Mutating a nanobody against a HicB family antitoxin

The target is a type II toxin-antitoxin system HicB family antitoxin from a Chloroflexota bacterium: MNPQHYSMLIQWDDEDNIYIVSIPELKLKTHGKTYDEAVKNALEVIELWLEVATSDGRPIPPPQKYVA

The starting nanobody, numbered sequentially along the chain like the target, is: QVQLVESGGGLVQAGGSLRLSCAVSGRTSLIFPHGWFRQAPGKEREFVATIIGAIDYALYADSVKGRFTISRDTAKNMVFLQMNSLKIEDTALYYCAVSKNGGYIDLSEVSRYDYWGQGTQVTVSS

Co-folded model of the target and the binder:
């Protein structure tokens, strides 16, 4: 599973002054102080999630595909 | 800003149990990794446990695995450390910490945590 194929929604959070990244296929959220950090952290959390899911035998949802 | 307040420390006999609590301010703080560290006199601060709420996963130091359980209550914005089968060597000042910066690598390292509480003393007697 390629972590870079999962969807990301990046939104600004005024309360903590950070970007929140939502990854809908996996129902994950993470964060970063910049767009670059937010994407880097999102890829890290996806990789960690996939490792844990594989070890625990959890089903792994596939990435959503772009539909024109 | 993140503020952390520990409670629940005290004196307990070996083999006993204690539950430490960490009150966390801020609603998005629950997406950050939260950890417990401890420091015995004359020693460096050492990793105990971290919860990665984003993926519902916990990491433990080998010395506490099977005896300690880290958890959280999202409604109360609290993180807990349930300590069972306590040993004399568990005696230390226990700190709650949050990693608000960076990612998810090396979360057992003290340098990964940006905000710290003042600590709560746990003393285990024979």
């Amino acid at each position: 599973m390629n972590p870079q194929h999962y969807s990301m929604l990046i939104q600004w959070d005024d309360e903590d002054n950070i970007y929140i990244v939502s990854i809908p296929e996996l129902k994950l959220k993470t964060h970063g102080k910049t767009y670059d950090e937010a994407v880097k952290n999102a890829l890290e959390v996806i990789e960690l999630w996939l490792e844990v899911a594989t070890s625990d035998g959890r089903p792994i949802p596939p990435p959503q595909k772009y539909v024109a | 800003q993140v503020q952390l307040v520990e409670s629940g420390g005290g004196l307990v006999q070996a083999g006993g149990s204690l539950r430490l609590s960490c009150a966390v301010s801020g609603r998005t703080s629950l997406i950050f990794p939260h950890g417990w560290f401890r420091q015995a006199p004359g020693k460096e601060r050492e990793f105990v446990a971290t919860i990665i709420g984003a993926i519902d996963y916990a990491l433990y130091a080998d010395s506490v695995k099977g005896r300690f359980t880290i958890s959280r209550d999202t409604a109360k914005n609290m993180v807990f450390l349930q300590m069972n089968s306590l040993k004399i060597e568990d005696t230390a000042l226990y700190y709650c910490a949050v990693s608000k910066n960076g990612g998810y690598i090396d979360l057992s390292e003290v340098s990964r945590y940006d905000y710290w509480g003042q600590g709560t003393q746990v003393t285990v007697s024979s």

All structures and binding effects described here are computed predictions, not measurements.

The first trial changes the binder's Tyr104 to Glu in CDR3. The tyrosine hydrogen-bonds to target Thr30, lies against Thr30, Asn41 and Val45, and makes a backbone hydrogen bond with Glu44. Predicted binding strength seems level with the parent, here the starting design, which stays in place. Glutamate keeps the Thr30 hydrogen bond and the Val45 contact but gives up the rest, suggesting that the aromatic ring is dispensable.

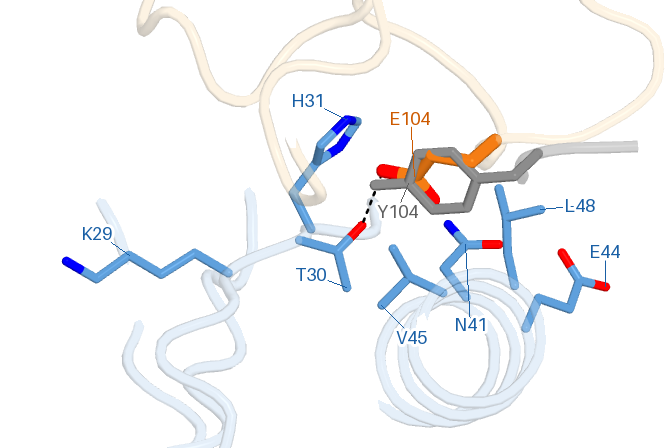
Tyr104 to Glu near target Thr30, Asn41, Glu44 and Val45, with the old side chain gray, the new one orange and target residues blue. In every panel, a dashed line is a polar contact in that particular model; the description keeps to bonds found in a majority of the models.

The next trial combines Pro33 to Ala in CDR1 with Ile105 to Arg in CDR3. The proline has no consistent contact with the target, while the isoleucine rests against target Glu44. The pair is predicted to help binding, and both mutations enter the parent. Ala33 makes no steady contact either, but Arg105 lies along Glu44 and adds a salt bridge to it. Nearby, binder Leu30 picks up target Asp16 and His31, and binder Phe32 trades His31 for Val45, while binder Asn101 and Tyr104 lose their hydrogen bonds to Lys33 and Thr30. Charge pairing is an attractive explanation, but replacing proline may also let CDR1 resettle, and the two effects cannot be separated.

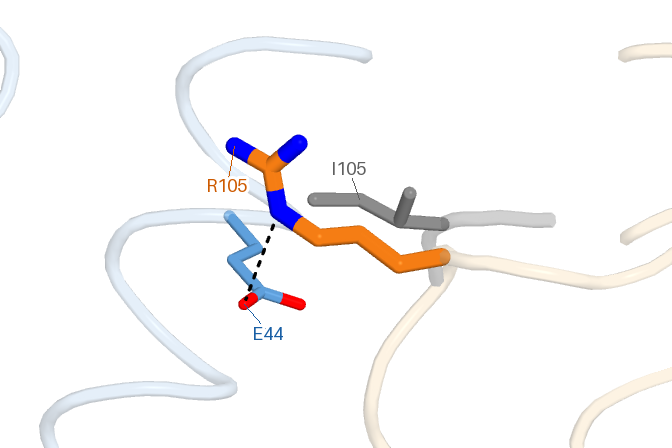
Ile105 to Arg, shown with target Glu44.

Binder Tyr104 to Asn follows. In this parent the tyrosine sits against Glu44 and Leu48 on a target helix and retains its backbone hydrogen bond with Glu44. The variant is modelled to bind much better and becomes the parent. Asparagine makes the same contacts, and the only other change brings binder Asp56 close to the target's own Asp56, hardly a favorable pairing. The contacts therefore do not explain the gain, though a compact, uncharged side chain may fit more easily against the helix.

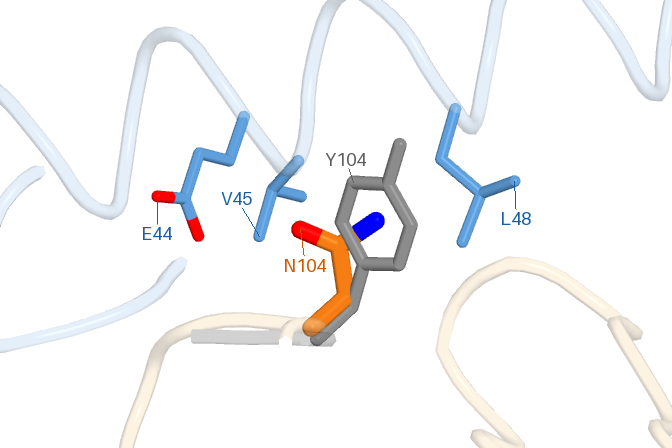
Tyr104 to Asn beside target Glu44, Val45 and Leu48.

Next door in CDR3, Gly103 to Leu replaces a residue that only grazes target Thr30, Asn41 and Glu44. The binder is now predicted to engage the target far less readily, and the glycine stays. No reliable bound arrangement emerges, so there are no new contacts to interpret. Glycine may be needed because space is tight, or because the loop uses backbone angles that other residues adopt poorly.

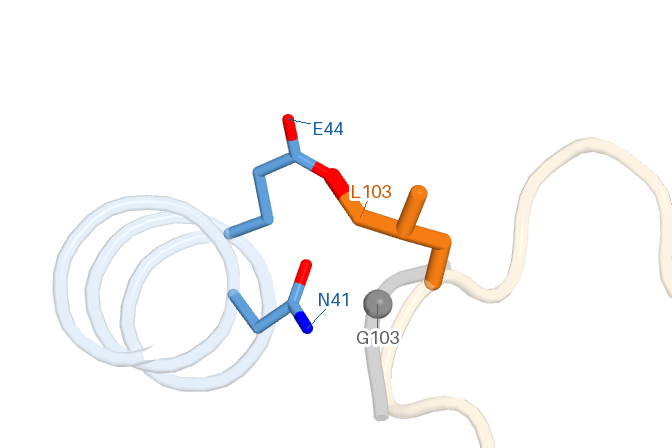
Gly103 to Leu, with target Asn41 and Glu44.

Gly103 to Asp puts a shorter, charged side chain at the same lightly contacting position. Predicted binding strength falls far below the parent's, and the mutation is dropped. Aspartate only brushes target Asn41 and Glu44, while binder Asn104 loses its hydrogen bond and packing with Glu44, and Arg105 no longer lies against that residue. Repulsion from Glu44 could contribute, but since neutral leucine also fares badly, the simpler inference is that a side chain here disturbs the loop.

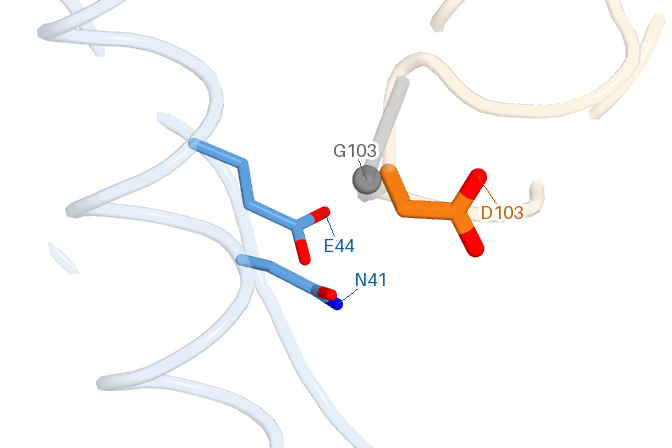
Gly103 to Asp, with target Asn41 and Glu44.

In CDR1, Arg27 to Tyr replaces a residue that forms salt bridges with target Glu15 and Asp16 and a hydrogen bond to the Glu15 backbone. The mutation is computed to be roughly binding-neutral, and the parent keeps its arginine. Tyrosine finds no lasting contact with the target. Those charge pairs evidently count for little, perhaps because water competes well for charged groups on this acidic target loop.

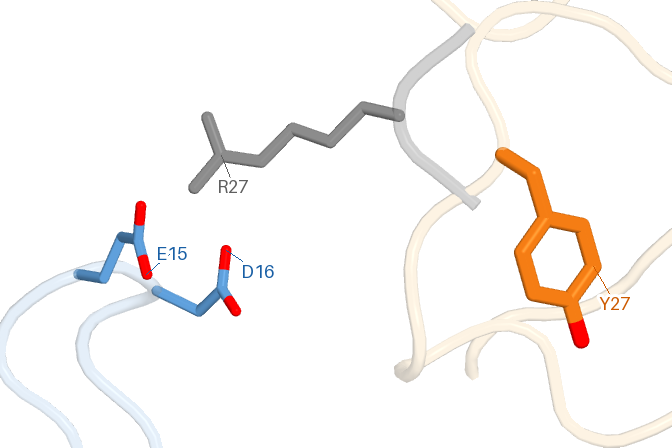
Arg27 to Tyr near target Glu15 and Asp16.

The next trial pairs Tyr57 to Lys in CDR2 with Lys100 to Leu in CDR3. The tyrosine covers target Leu48 and Val52, and the lysine makes a backbone hydrogen bond with target His31. Next to the parent, this variant is expected to bind much worse, and neither mutation is kept. Leu100 preserves the backbone bond, but Lys57 reaches only Val52, and binder Arg27 loses its hydrogen bond to Glu15. A charged, flexible lysine is plausibly a poor cover for a hydrophobic patch, although the change at position 100 may share the blame.

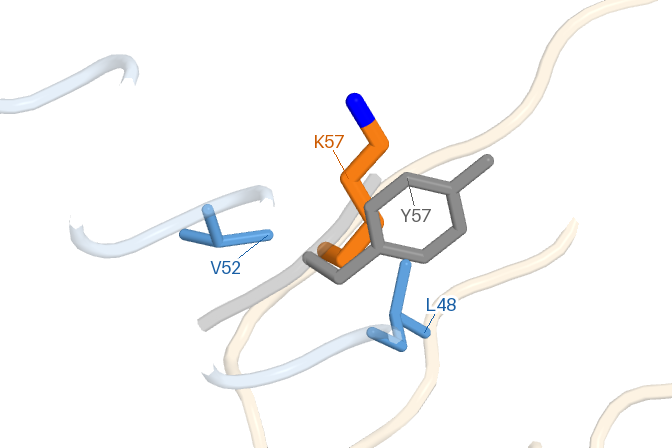
Tyr57 to Lys, shown with target Leu48 and Val52.

Leu30 to Pro in CDR1 comes together with Ala54 to Tyr in CDR2. The leucine nestles against target Asp16, Ile18 and His31, whereas the alanine just skims target Leu28. In the prediction the binder now takes to the target much less readily, so the parent is unchanged. Tyr54 does gain contact with Leu28 and Lys29, but Pro30 exchanges all of the leucine's partners for Ile20, and the hydrogen bond from binder Arg27 to Glu15 disappears. Proline may distort CDR1, or tyrosine may crowd the target strand; this trial cannot say which.

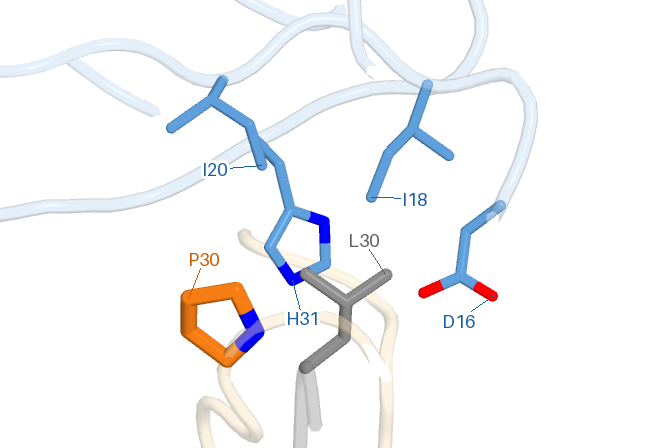
Leu30 to Pro among target Asp16, Ile18, Ile20 and His31.

Ile55 to Val trims a CDR2 residue that sits among target Val45, Leu48, Trp49 and Val52. Modelled binding strength is about the same as the parent's, and isoleucine is retained. Valine lets go of Val45 and Val52 but holds Leu48 and Trp49, and the two Asp56 residues move apart. A branched hydrophobic side chain reaching Leu48 and Trp49 appears sufficient here.

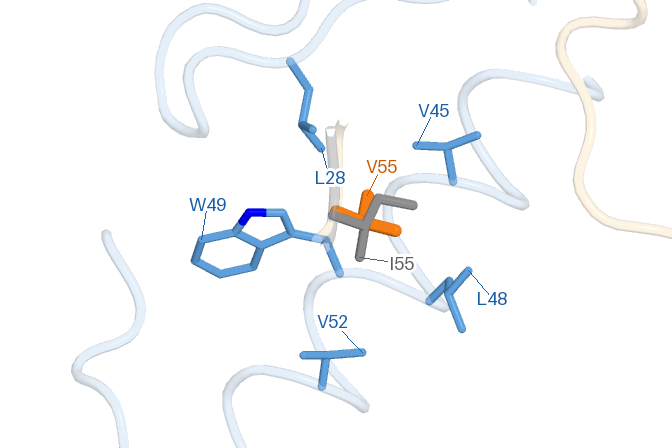
Ile55 to Val, with target Leu28, Val45, Leu48, Trp49 and Val52.

Gly103 to Tyr returns to the CDR3 glycine and its faint contacts with target Thr30, Asn41 and Glu44. The mutation is predicted to hinder binding severely and is discarded. The ring does lie against Glu44 and Leu48, but the interface rearranges. Binder Ile55 leaves Val45 and Val52 and gains a backbone hydrogen bond with Arg58, and binder Arg27 swaps its Glu15 hydrogen bond for a salt bridge to Asp13. With aliphatic, acidic and aromatic replacements all costly, the likely requirement is glycine's small size or backbone freedom.

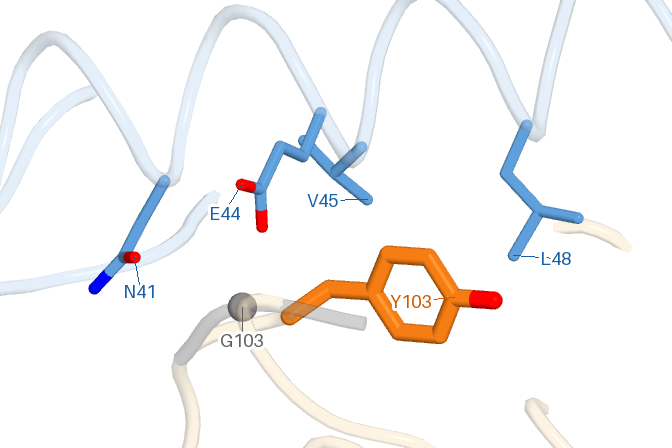
Gly103 to Tyr beside target Asn41, Glu44, Val45 and Leu48.

Leu30 to Gln alters only the CDR1 leucine that touches target Asp16, Ile18 and His31. The variant is expected to bind worse than the parent and is set aside. Glutamine keeps Ile18 and reaches Ile20 but loses Asp16 and His31, and binder Asn104 loses its backbone hydrogen bond with Glu44. Leucine's nonpolar, forked end probably fits this partly hydrophobic surface better than an amide does.

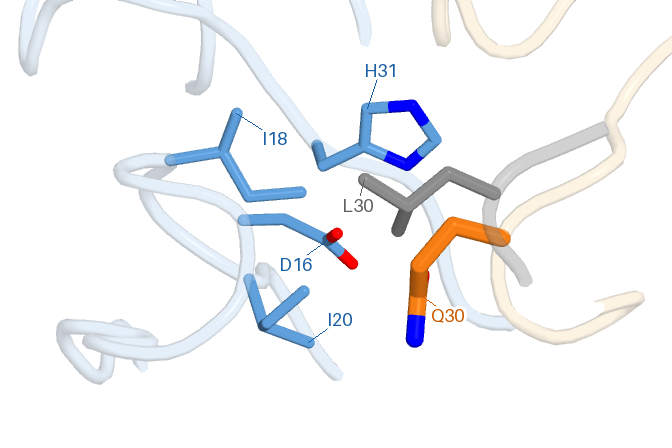
Leu30 to Gln among target Asp16, Ile18, Ile20 and His31.

Also in CDR1, Phe32 to Asp replaces a ring that spans target Thr30 on a strand and Val45 on the helix. The binder is now computed to bind far less readily, and phenylalanine stays. Aspartate makes only glancing contact with His31. Binder Ile55 loses Val45 and Tyr57 loses Leu48, and new contacts from binder Leu30 to Ile20 and His31 and from Ile55 to Arg58 do not compensate. A small charged group presumably leaves the ring's space unfilled and is costly to shield from water.

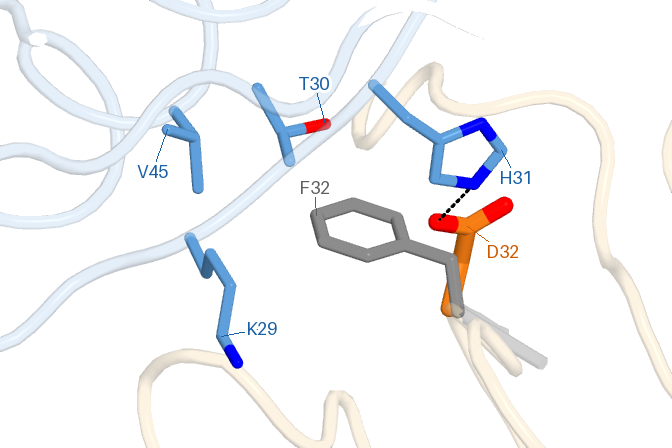
Phe32 to Asp, with target Lys29, Thr30, His31 and Val45.

Back in CDR3, Asn104 to Thr changes the residue that lies against target Glu44 and Leu48 and makes the backbone hydrogen bond with Glu44. Predicted binding strength is higher than for the parent, and threonine is carried forward. It keeps those interactions and adds Val45, while binder Ile55 shifts toward Leu28 and away from Val45 and Val52. Threonine remains compact and uncharged, and its methyl group likely suits the nonpolar face of the helix.

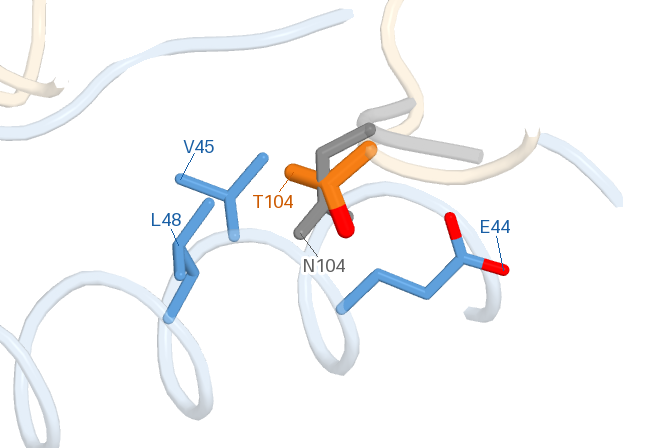
Asn104 to Thr beside target Glu44, Val45 and Leu48.

Leu30 to Ile is then combined with Lys100 to Ser. The binder's leucine still contacts target Asp16, Ile18 and His31, and its lysine still bonds to His31 through the backbone. Together the mutations are predicted to hinder binding, and neither is adopted. Ser100 maintains the backbone bond, but Ile30 touches only Asp16, and binder Arg27 loses its Glu15 hydrogen bond. Leucine's shape may matter beyond its hydrophobicity, though losing a positive charge against an acidic target could also contribute.

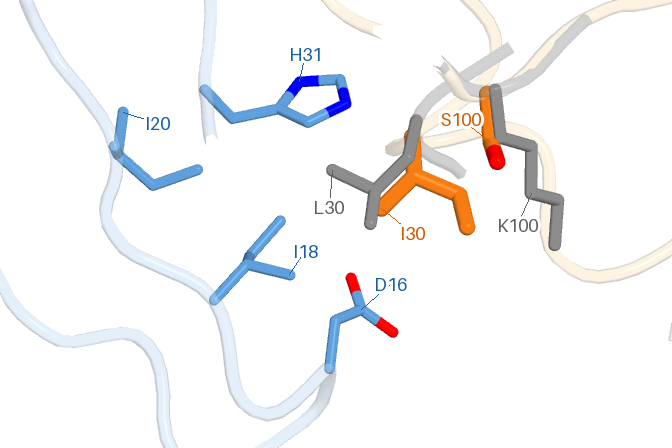
Leu30 to Ile and Lys100 to Ser, with target Asp16, Ile18, Ile20 and His31.

Thr104 to Arg lengthens the binder side chain that rests on target Glu44, Val45 and Leu48. Compared with the parent, the variant is modelled to bind worse, so threonine remains. Arginine keeps its hold on Glu44 and Leu48 and forms a salt bridge with Glu51, but it loses Val45, and binder Ile55 moves back from Leu28 to Val45 and Val52. A close fit by a small residue seems worth more here than a charge pair made by a long, flexible one.

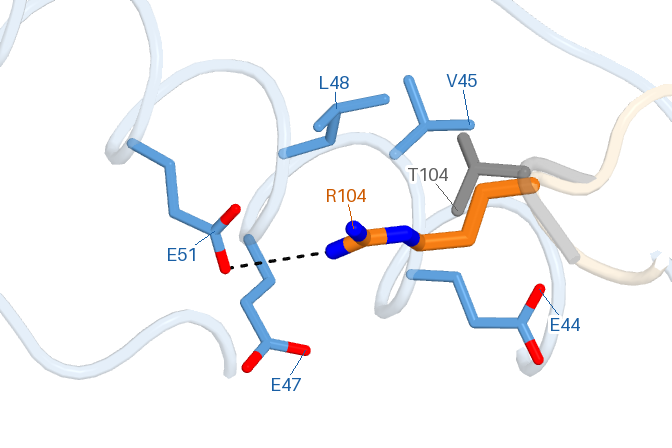
Thr104 to Arg, with target Glu44, Val45, Glu47, Leu48 and Glu51.

Tyr57 to Leu exchanges the CDR2 ring over target Leu48 and Val52 for an aliphatic group. The binder is now expected to bind less readily, and tyrosine is kept. Leucine touches the same residues, while binder Phe32 loses contact with target Thr30. The local contacts do not account for the drop, though a broad ring may cover the patch more fully than either leucine or lysine.

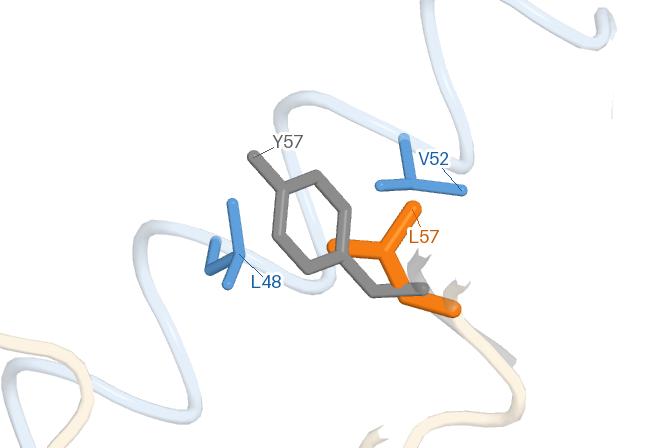
Tyr57 to Leu, shown with target Leu48 and Val52.

The best design overall carries Pro33 to Ala, Tyr104 to Thr (by way of Asn) and Ile105 to Arg. It is predicted to bind far better than the starting nanobody, with a confidently modelled interface.

Its sequence is: QVQLVESGGGLVQAGGSLRLSCAVSGRTSLIFAHGWFRQAPGKEREFVATIIGAIDYALYADSVKGRFTISRDTAKNMVFLQMNSLKIEDTALYYCAVSKNGGTRDLSEVSRYDYWGQGTQVTVSS

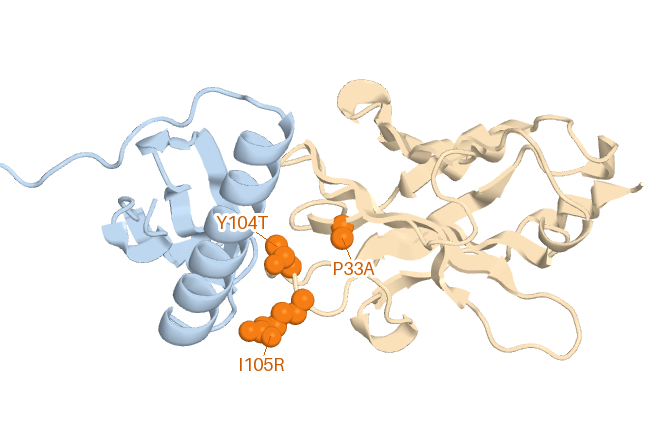
The final complex, with the target pale blue, the binder pale orange and side chains that differ from the start as orange spheres.

For this target, the predictions favor nonpolar coverage of the helix face bearing Val45, Leu48, Trp49 and Val52 and of the neighboring strands. On the binder, that means Phe32 across target Thr30 and Val45, Ile or Val at 55 against Leu48 and Trp49, Tyr57 over Leu48 and Val52, and Leu30 against Asp16, Ile18 and His31. In CDR3 they favor glycine at 103 and a compact, uncharged residue at 104, with threonine the best of those tried. Arg105 pairs with target Glu44 despite lying near Lys40, although its benefit is seen only together with Ala33. Backbone hydrogen bonds from binder Lys100 to His31, Gly102 to Thr30 and Thr104 to Glu44 help seat the loop.

The predictions argue against adding a side chain at 103, putting polar or charged groups in place of Leu30 or Phe32, or giving up the ring at 57. They also give little reason to pursue salt bridges at the expense of fit, since those of Arg27 appear dispensable and the one from Arg104 comes with weaker predicted binding.